# Shaping a minibinder against a BrnT family toxin

The target is a BrnT family toxin from Alphaproteobacteria, or possibly one domain of it.

Target sequence: MFSYDDDKREQTLRKHGIDFLDAAEVFASEHLLLPARSEIEQRQIAIGYVEGIAIAVVFTIRDDSIRIITARRARKNEREAYHTHVAQRDAENEKPN

The site combines a helix bearing target F20, L21, D22, A24, E25, F27 and A28 with strand residues including L33, F59, I61, S65 and I66. Loops contribute H31 and the acidic D19, E51, D63 and D64. An 85-residue minibinder meets this surface with its second and fourth helices.

Starting binder: EFELDEDELAAIAGLDEDQRLFVFAIIQIIQQFENFGARDPEFRKLLAKFFDILREVLKGPGGMYEDYREEFRRYLRALRRIARR

Folding the sequences together gives this model.
């Protein structure tokens, strides 16, 4: 075992490092926020696109911090909800000034 | 090492929900740079750019919010290319 703490930290960093790049891009782009189901007390899901791929970011947010739990490909219903959201927002932005 | 002072925390509290997510995303990227290769000059240049965006957004981004998001995305793309090497 490669120092248990070091190996575990490196695995977490490798996974979360990739997730953080995807999550950061989703948060910096058009995204839809959905509540996370079942296991989640305070989790949310952000749906957005990274390099043409729909990504779902599972995260928690608190008063002064955020924790990215994982990033995965968005499911069909999540992609559909995202596109509906974007269409509604575009209609709102076309409202009379 | 990287910590927010009271004025910065108050600025974050004054942002709307999407802006707060963006600010926290910037902060997490800055913190991760320390672990991925802060010794690389290209990473260090990007780190400085992320700090600049953070400072501007914390001042209240106003009508520049989308411009800062586009800038951040460009720097993320550069970071991703370097990290894949």
């Amino acid at each position: 075992m490669f120092s248990y703490d070091d190996d575990k930290r490196e695995q977490t960093l490798r996974k979360h490092g990739i997730d953080f790049l995807d999550a950061a891009e989703v948060f910096a782009s058009e995204h839809l926020l959905l509540p996370a189901r079942s296991e989640i007390e305070q989790r949310q899901i952000a749906i957005g696109y990274v390099e043409g791929i729909a990504i779902a970011v599972v995260f928690t947010i608190r008063d002064d911090s955020i924790r990215i739990i994982t990033a995965r490909r968005a499911r069909k219903n999540e992609r559909e909800a995202y596109h509906t959201h974007v269409a509604q927002r575009d209609a709102e932005n076309e409202k009379p000034n | 090492e990287f910590e927010l002072d009271e004025d910065e925390l108050a600025a974050i509290a004054g942002l709307d929900e999407d802006q707060r997510l963006f600010v926290f995303a910037i902060i997490q990227i800055i913190q991760q740079f320390e672990n991925f290769g802060a010794r690389d000059p290209e990473f260090r240049k990007l780190l400085a750019k992320f700090f600049d965006i953070l400072r501007e957004v914390l001042k209240g981004p106003g009508g520049m919010y989308e411009d800062y998001r586009e800038e951040f995305r460009r720097y993320l793309r550069a970071l991703r290319r370097i990290a894949r090497r």

Every structure and effect described here comes from a prediction model, and no binding was measured. Each mutant is built on the running best, initially the starting binder, and compared with it. All swaps are in the binder.

## 1. D18L and I29L

What happens with leucine at two positions in helix 2? The calculation strongly disfavors it. Binder D18 originally hydrogen-bonds to target H31, and binder I29 rests against target A24. Leucine cannot make that hydrogen bond, but the mutant has no reliable placement, so the cause stays uncertain.

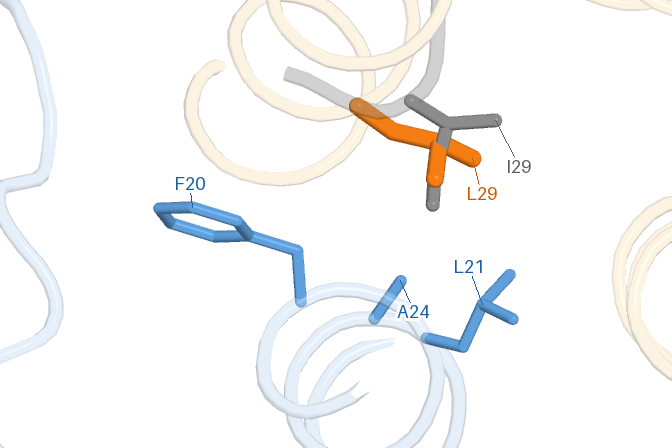
Binder I29L near target F20, L21 and A24, with the old side chain gray, the new one orange and the target's residues blue. These views use one predicted model apiece and draw its polar contacts as dashes; the text follows the consensus of the predictions, so the two can differ.

## 2. N35M and R69V

How do two nonpolar replacements fare? They are predicted to impair binding greatly. Binder R69 in helix 4 hydrogen-bonds to the backbone of target A28 and S29, whereas valine only grazes that alanine. Binder M35 merely brushes target R9. New contacts elsewhere apparently do not make up for the lost backbone bonds.

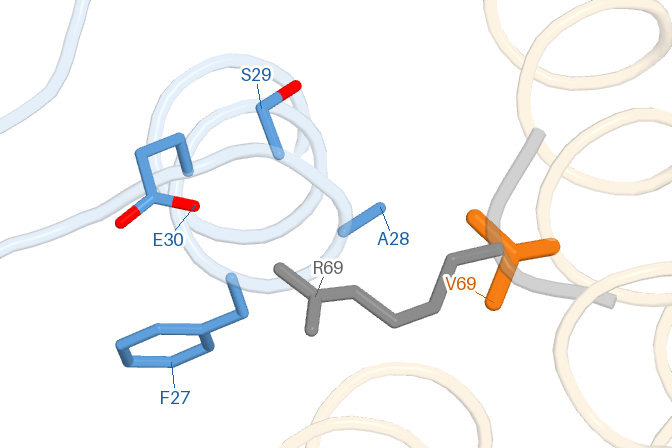
Binder R69V beside target F27, A28, S29 and E30.

## 3. D18E and L79Q

What about a longer acid and a polar replacement for leucine? This mutant is far less likely to bind, by the model, and its position is unresolved. Binder L79 normally covers target L21, a nonpolar partner that may suit glutamine poorly. Glutamate could also misalign the bond from binder position 18 to target H31.

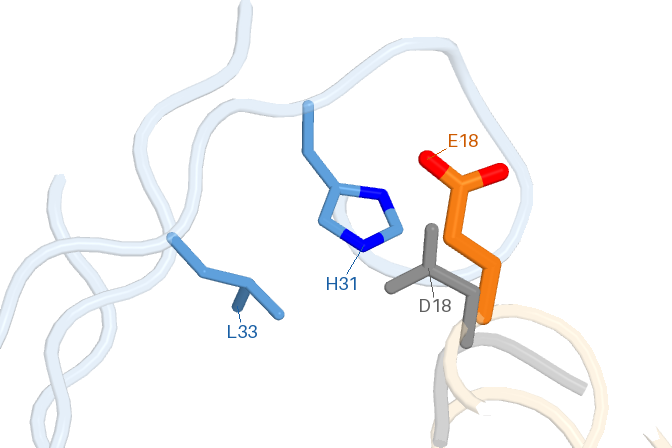
Binder D18E near target H31 and L33.

## 4. Q28Y and R69F

Does the interface take two more aromatic rings? The calculation disfavors them heavily. Binder Y28 lies against target F20 and I68 but lacks the glutamine's hydrogen bond to the target I66 backbone. Binder F69 touches target A28 without the arginine's bonds. Both swaps trade polar contacts for bulk, which may explain the result.

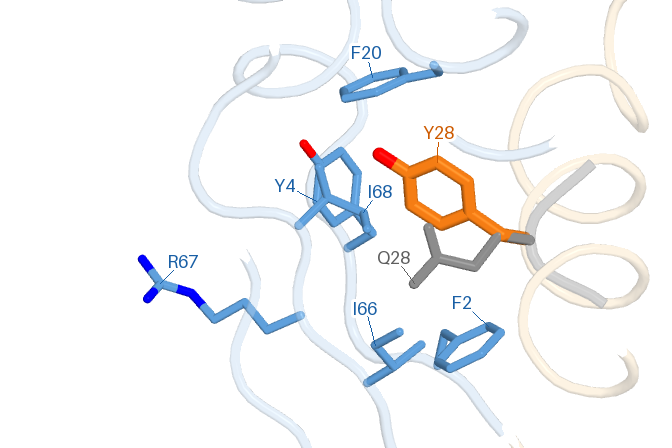
Binder Q28Y among target F2, Y4, F20, I66, R67 and I68.

## 5. L21R and R80K

What follows from arginine in helix 2 and lysine in helix 4? Together they are predicted to improve binding, and this mutant becomes the running best. Binder R21 keeps the leucine's contacts with target F27, L33 and F59, reaches I66, and hydrogen-bonds to H31 in place of binder D18. Arginine's nonpolar stem and polar tip plausibly suit this mixed patch.

Binder K80 gives up a bond to the target L21 backbone, but retains salt bridges to target D22 and E25 and takes over E51 from binder R84. Neither swap can be credited alone.

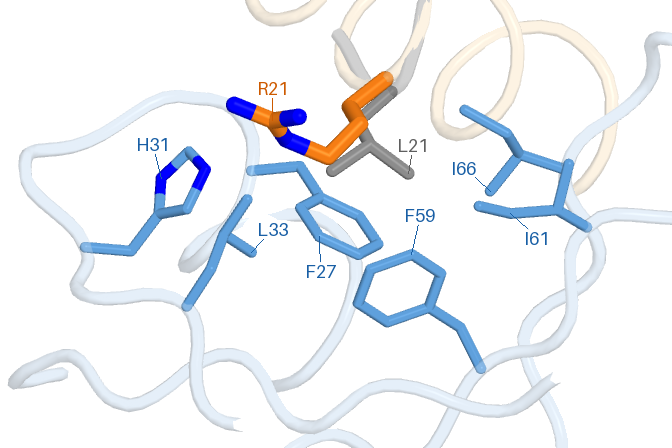
Binder L21R among target F27, H31, L33, F59, I61 and I66.

## 6. L76S and R84H

Can helix 4 use smaller side chains here? The model finds binding much less likely and cannot settle on an arrangement. Binder L76 spans target L21, A24 and E25, while binder R84 only skims target D22. Losing the leucine's nonpolar cover seems the likelier cause.

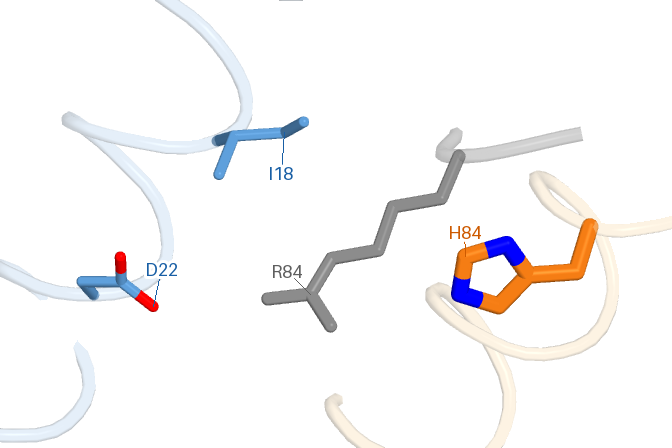
Binder R84H near target I18 and D22, with the mutant overlaid on the earlier design's pose.

## 7. R21K and Q28E

Are lysine and glutamate interchangeable with these close relatives? The pair is predicted to impair binding severely, leaving no dependable complex. Lysine may not reproduce binder R21's fit against target F27 and H31. Glutamate, unlike binder Q28, has no side-chain hydrogen to donate to the backbone around target I66 and I68.

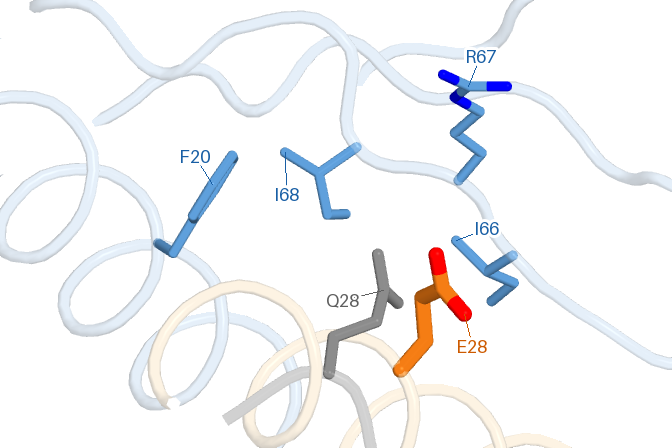
Binder Q28E beside target F20, I66, R67 and I68.

## 8. D18H and F24R

What do histidine and arginine bring to helix 2? The calculation strongly disfavors them. Binder R24 replaces a ring lying against target S65 and I66, keeps those neighbors, reaches I61 and forms a salt bridge with D64. Binder H18 finds no lasting partner, and binder Q28 loses its bond to target I68. A new salt bridge does not guarantee a better prediction.

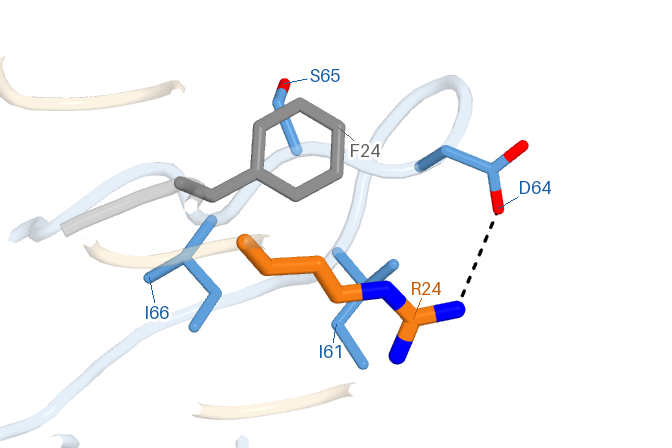
Binder F24R beside target I61, D64, S65 and I66.

## 9. F24Y, Q28A and Q31R

How does this reshaping of helix 2 turn out? The mutant is more likely to bind, by the model, and is the new running best. Binder Y24 lies along target I61, D64, S65 and I66, with a backbone-to-backbone hydrogen bond to I66. Binder A28 surrenders the glutamine's contacts but bonds through its backbone to target S65.

Binder R31 reaches the target D63 backbone from a previously idle position, and binder L4 and L9 now meet target D64. The small alanine may let the helix nestle closer, though the swaps are not tested separately.

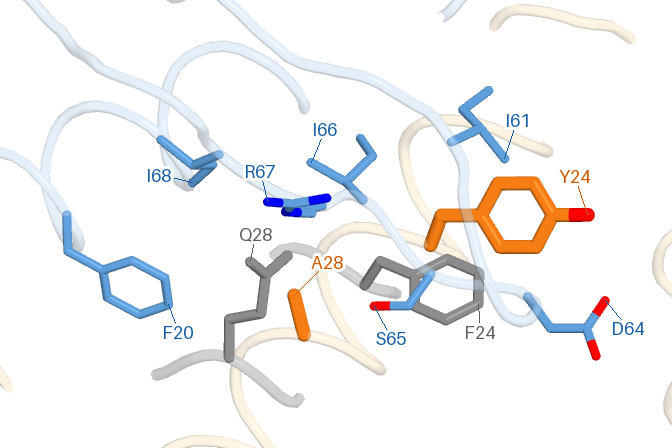
Binder F24Y and Q28A with target F20, I61, D64, S65, I66, R67 and I68.

## 10. A25V and I27P

Will helix 2 accommodate valine and proline? A large loss of binding is predicted. Binder V25 adds target A24 to its contact with F27, but binder P27 loses the isoleucine's faint touch on target D64 and S65. Binder L4, L9 and R31 also let go of that loop, perhaps because proline distorts the helix.

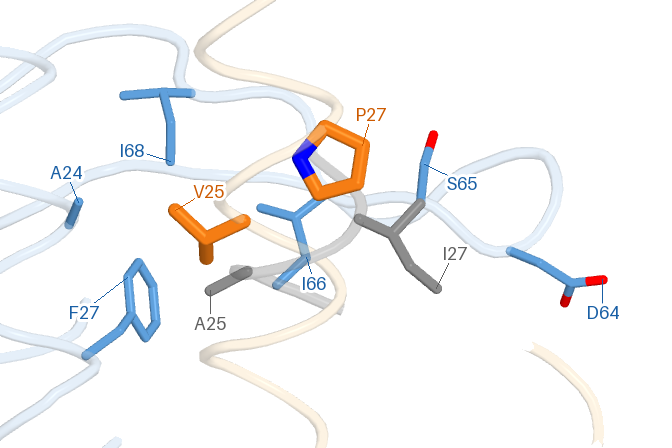
Binder A25V and I27P with target A24, F27, D64, S65, I66 and I68.

## 11. F50M and R84A

What if helices 3 and 4 each lose some bulk? Predicted binding is about unchanged, and the running best stays. Binder position 50 has no regular target contact either way. Binder A84 drops the arginine's contact with target I18 and salt bridge to D22, and binder L4 and L9 leave target D64. These contacts may be dispensable, or offset by gains elsewhere.

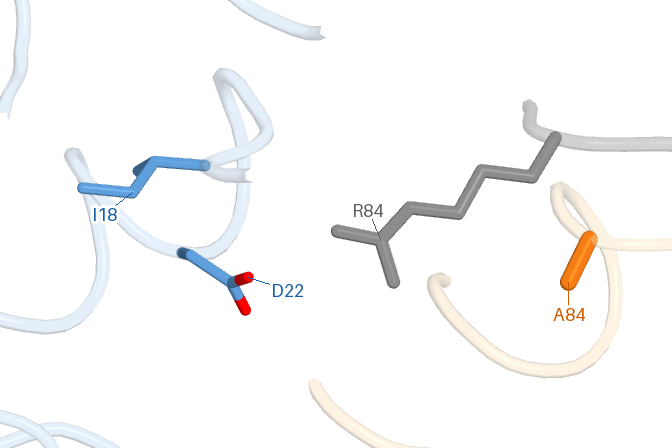
Binder R84A near target I18 and D22.

## 12. L4Q, I27W and K80I

How does a mix of polar, aromatic and branched replacements perform? It is heavily disfavored by the calculation, which yields no trustworthy placement. Isoleucine cannot make binder K80's salt bridges to target D22, E25 and E51. The other swaps alter residues near target D64 and may also contribute.

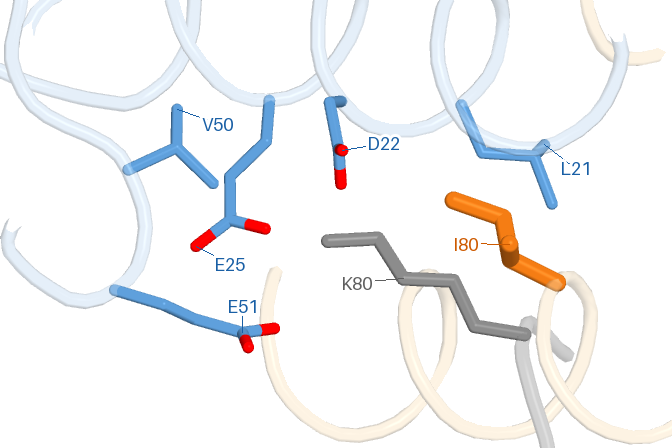
Binder K80I with target L21, D22, E25, V50 and E51, the mutant superposed on the earlier design's pose.

## 13. Y24R and Q32M

Can arginine and methionine do the work of tyrosine and glutamine? By the model, the mutant is much less likely to bind. Binder R24 keeps the tyrosine's neighbors and backbone bond, and binder M32 still meets target F20. Binder L4 leaves target D64 and binder R21 leaves target F59, but these modest changes do not readily explain the drop.

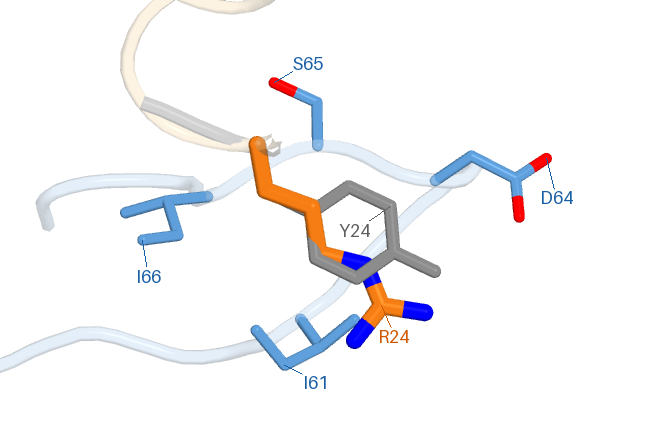
Binder Y24R beside target I61, D64, S65 and I66.

## 14. L9Y, F72I and L76W

What comes of moving the aromatic rings around? The swaps are predicted to impair binding sharply. Binder Y9 still meets target D64, but binder I72 scarcely reaches target A28, which the phenylalanine covered. Binder W76 extends onto that alanine and bonds to the target L21 backbone, while giving up the leucine's close fit against L21. The original shapes may match the target helix better.

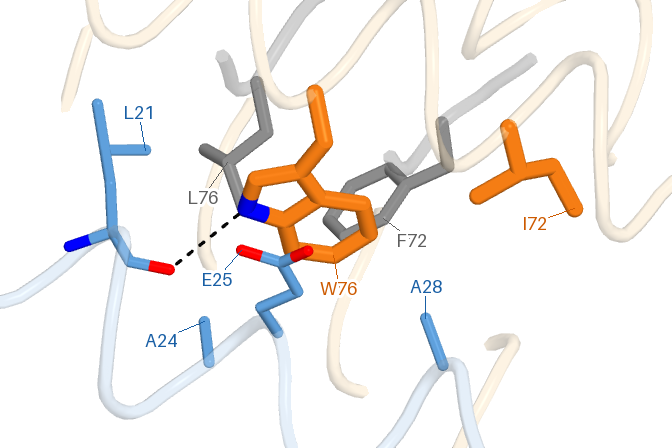
Binder L76W and F72I against target L21, A24, E25 and A28.

## 15. F33Y and R69K

Do an added hydroxyl and a different basic residue matter? The calculation favors them, and both join the running best. Binder Y33 contacts target F20 and L21 just as phenylalanine did. Binder K69 stays on target A28 and leaves S29. The contacts offer no clear reason for the gain.

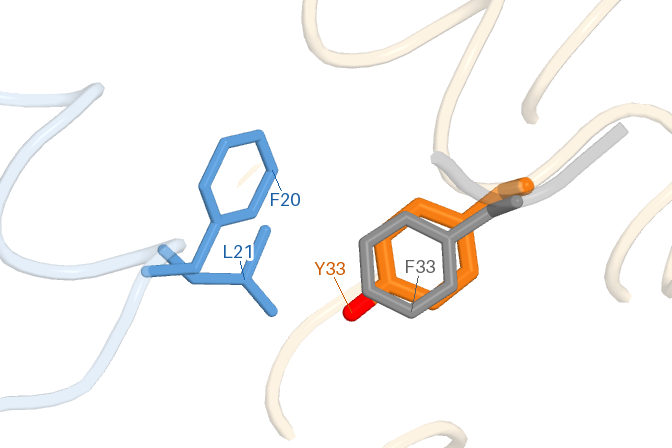
Binder F33Y beside target F20 and L21.

## 16. Y24K and Y33F

What happens when both tyrosines are replaced? Binding becomes far less likely, by the model. Binder K24 bonds to the target D63 backbone but loses I61 and the backbone bond to I66. Binder A28 and R31 lose their hydrogen bonds too, while binder F33 keeps only target L21. The ring at binder position 24 may help seat its neighbors.

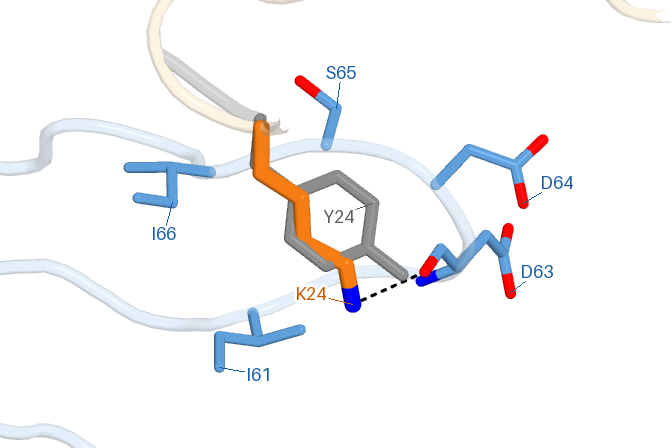
Binder Y24K with target I61, D63, D64, S65 and I66, the old binder overlaid on the new pose.

## 17. L9N, I29D and F72Y

How do more polar residues fare at these positions? They are strongly disfavored by the calculation, with no convincing docked structure. Binder L9 ordinarily meets target D64, and binder F72 meets target A28. Aspartate is the chief suspect, since it would put a charge where binder I29 covers the nonpolar target F20 and A24.

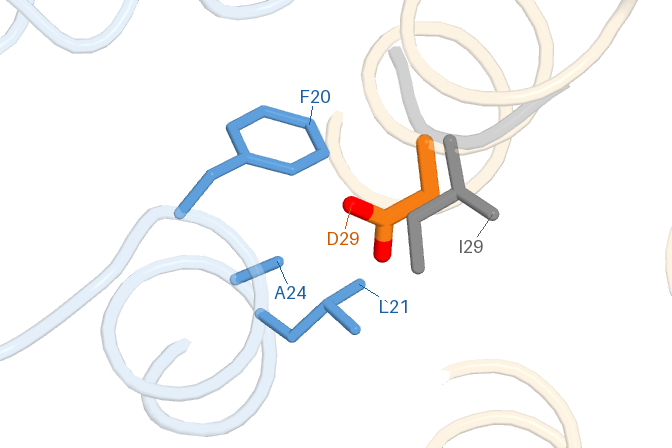
Binder I29D near target F20, L21 and A24, with the mutant placed on the earlier design's pose.

## 18. L4I and R84S

What about swaps near the binder's two ends? They are predicted to impair binding. Binder I4 loses target D64, and binder S84 loses salt bridges to target D19 and D22. Similar losses were tolerated in mutant 11, so they are an incomplete explanation.

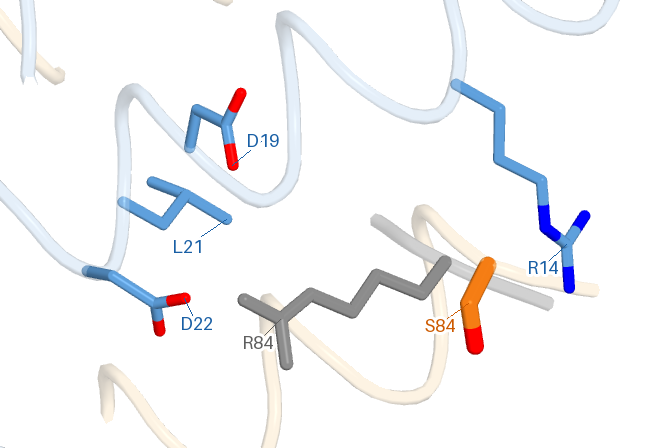
Binder R84S near target R14, D19, L21 and D22.

## 19. A28V and K80V

Does valine suit these two positions? The model makes binding far less likely and cannot place the mutant with any certainty. Valine may crowd the space binder A28 occupies beside target F20 and S65. At binder position 80, it removes the charge facing target D22, E25 and E51.

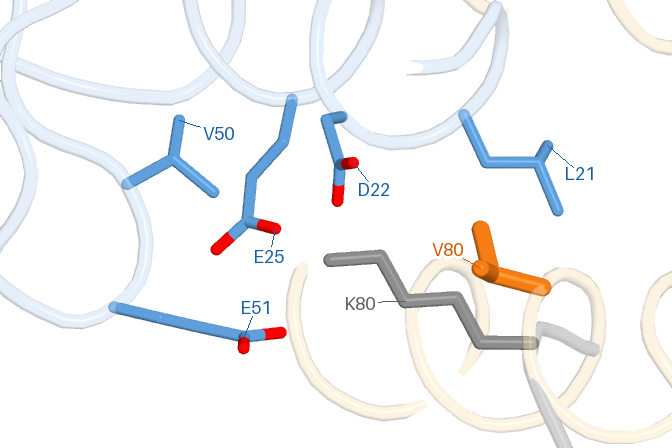
Binder K80V with target L21, D22, E25, V50 and E51, the mutant overlaid on the earlier design's pose.

## What the predictions favor

The best design overall is mutant 15, carrying L21R, F24Y, Q28A, Q31R, F33Y, R69K and R80K. It has a confidently modelled interface and is far more likely to bind than the starting binder, by the model.

Final binder: EFELDEDELAAIAGLDEDQRRFVYAIIAIIRQYENFGARDPEFRKLLAKFFDILREVLKGPGGMYEDYKEEFRRYLRALKRIARR

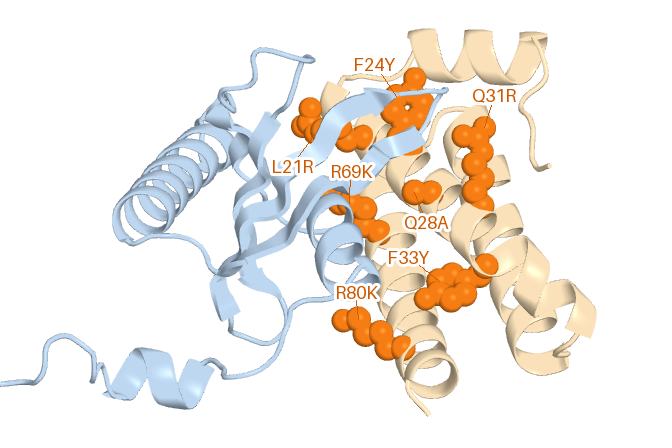
The final complex, with the target pale blue, the binder pale orange and side chains that differ from the start as orange spheres.

Because swaps came in groups, preferences at single positions are inferences. In helix 2, the predictions favor binder R21 bridging target F27, L33, F59 and H31, and an aromatic ring at binder position 24 along target I61 and D64 to I66. Beside that ring, they favor a small residue at 28 and an arginine at 31 reaching the target D63 backbone. Binder I29 and Y33 supply nonpolar cover around target F20.

In helix 4, they favor binder F72 over target A28, and binder L76 and L79 over target L21. Positive charge suits binder position 69 and especially 80, which faces target D22, E25 and E51. The case for binder R84 is weaker.

The calculations argue against mutants that put a basic residue at binder position 24, proline within helix 2, an acid at 29, or polar replacements at 76 and 79. They likewise discourage branched nonpolar residues at 80, facing the target's acidic cluster.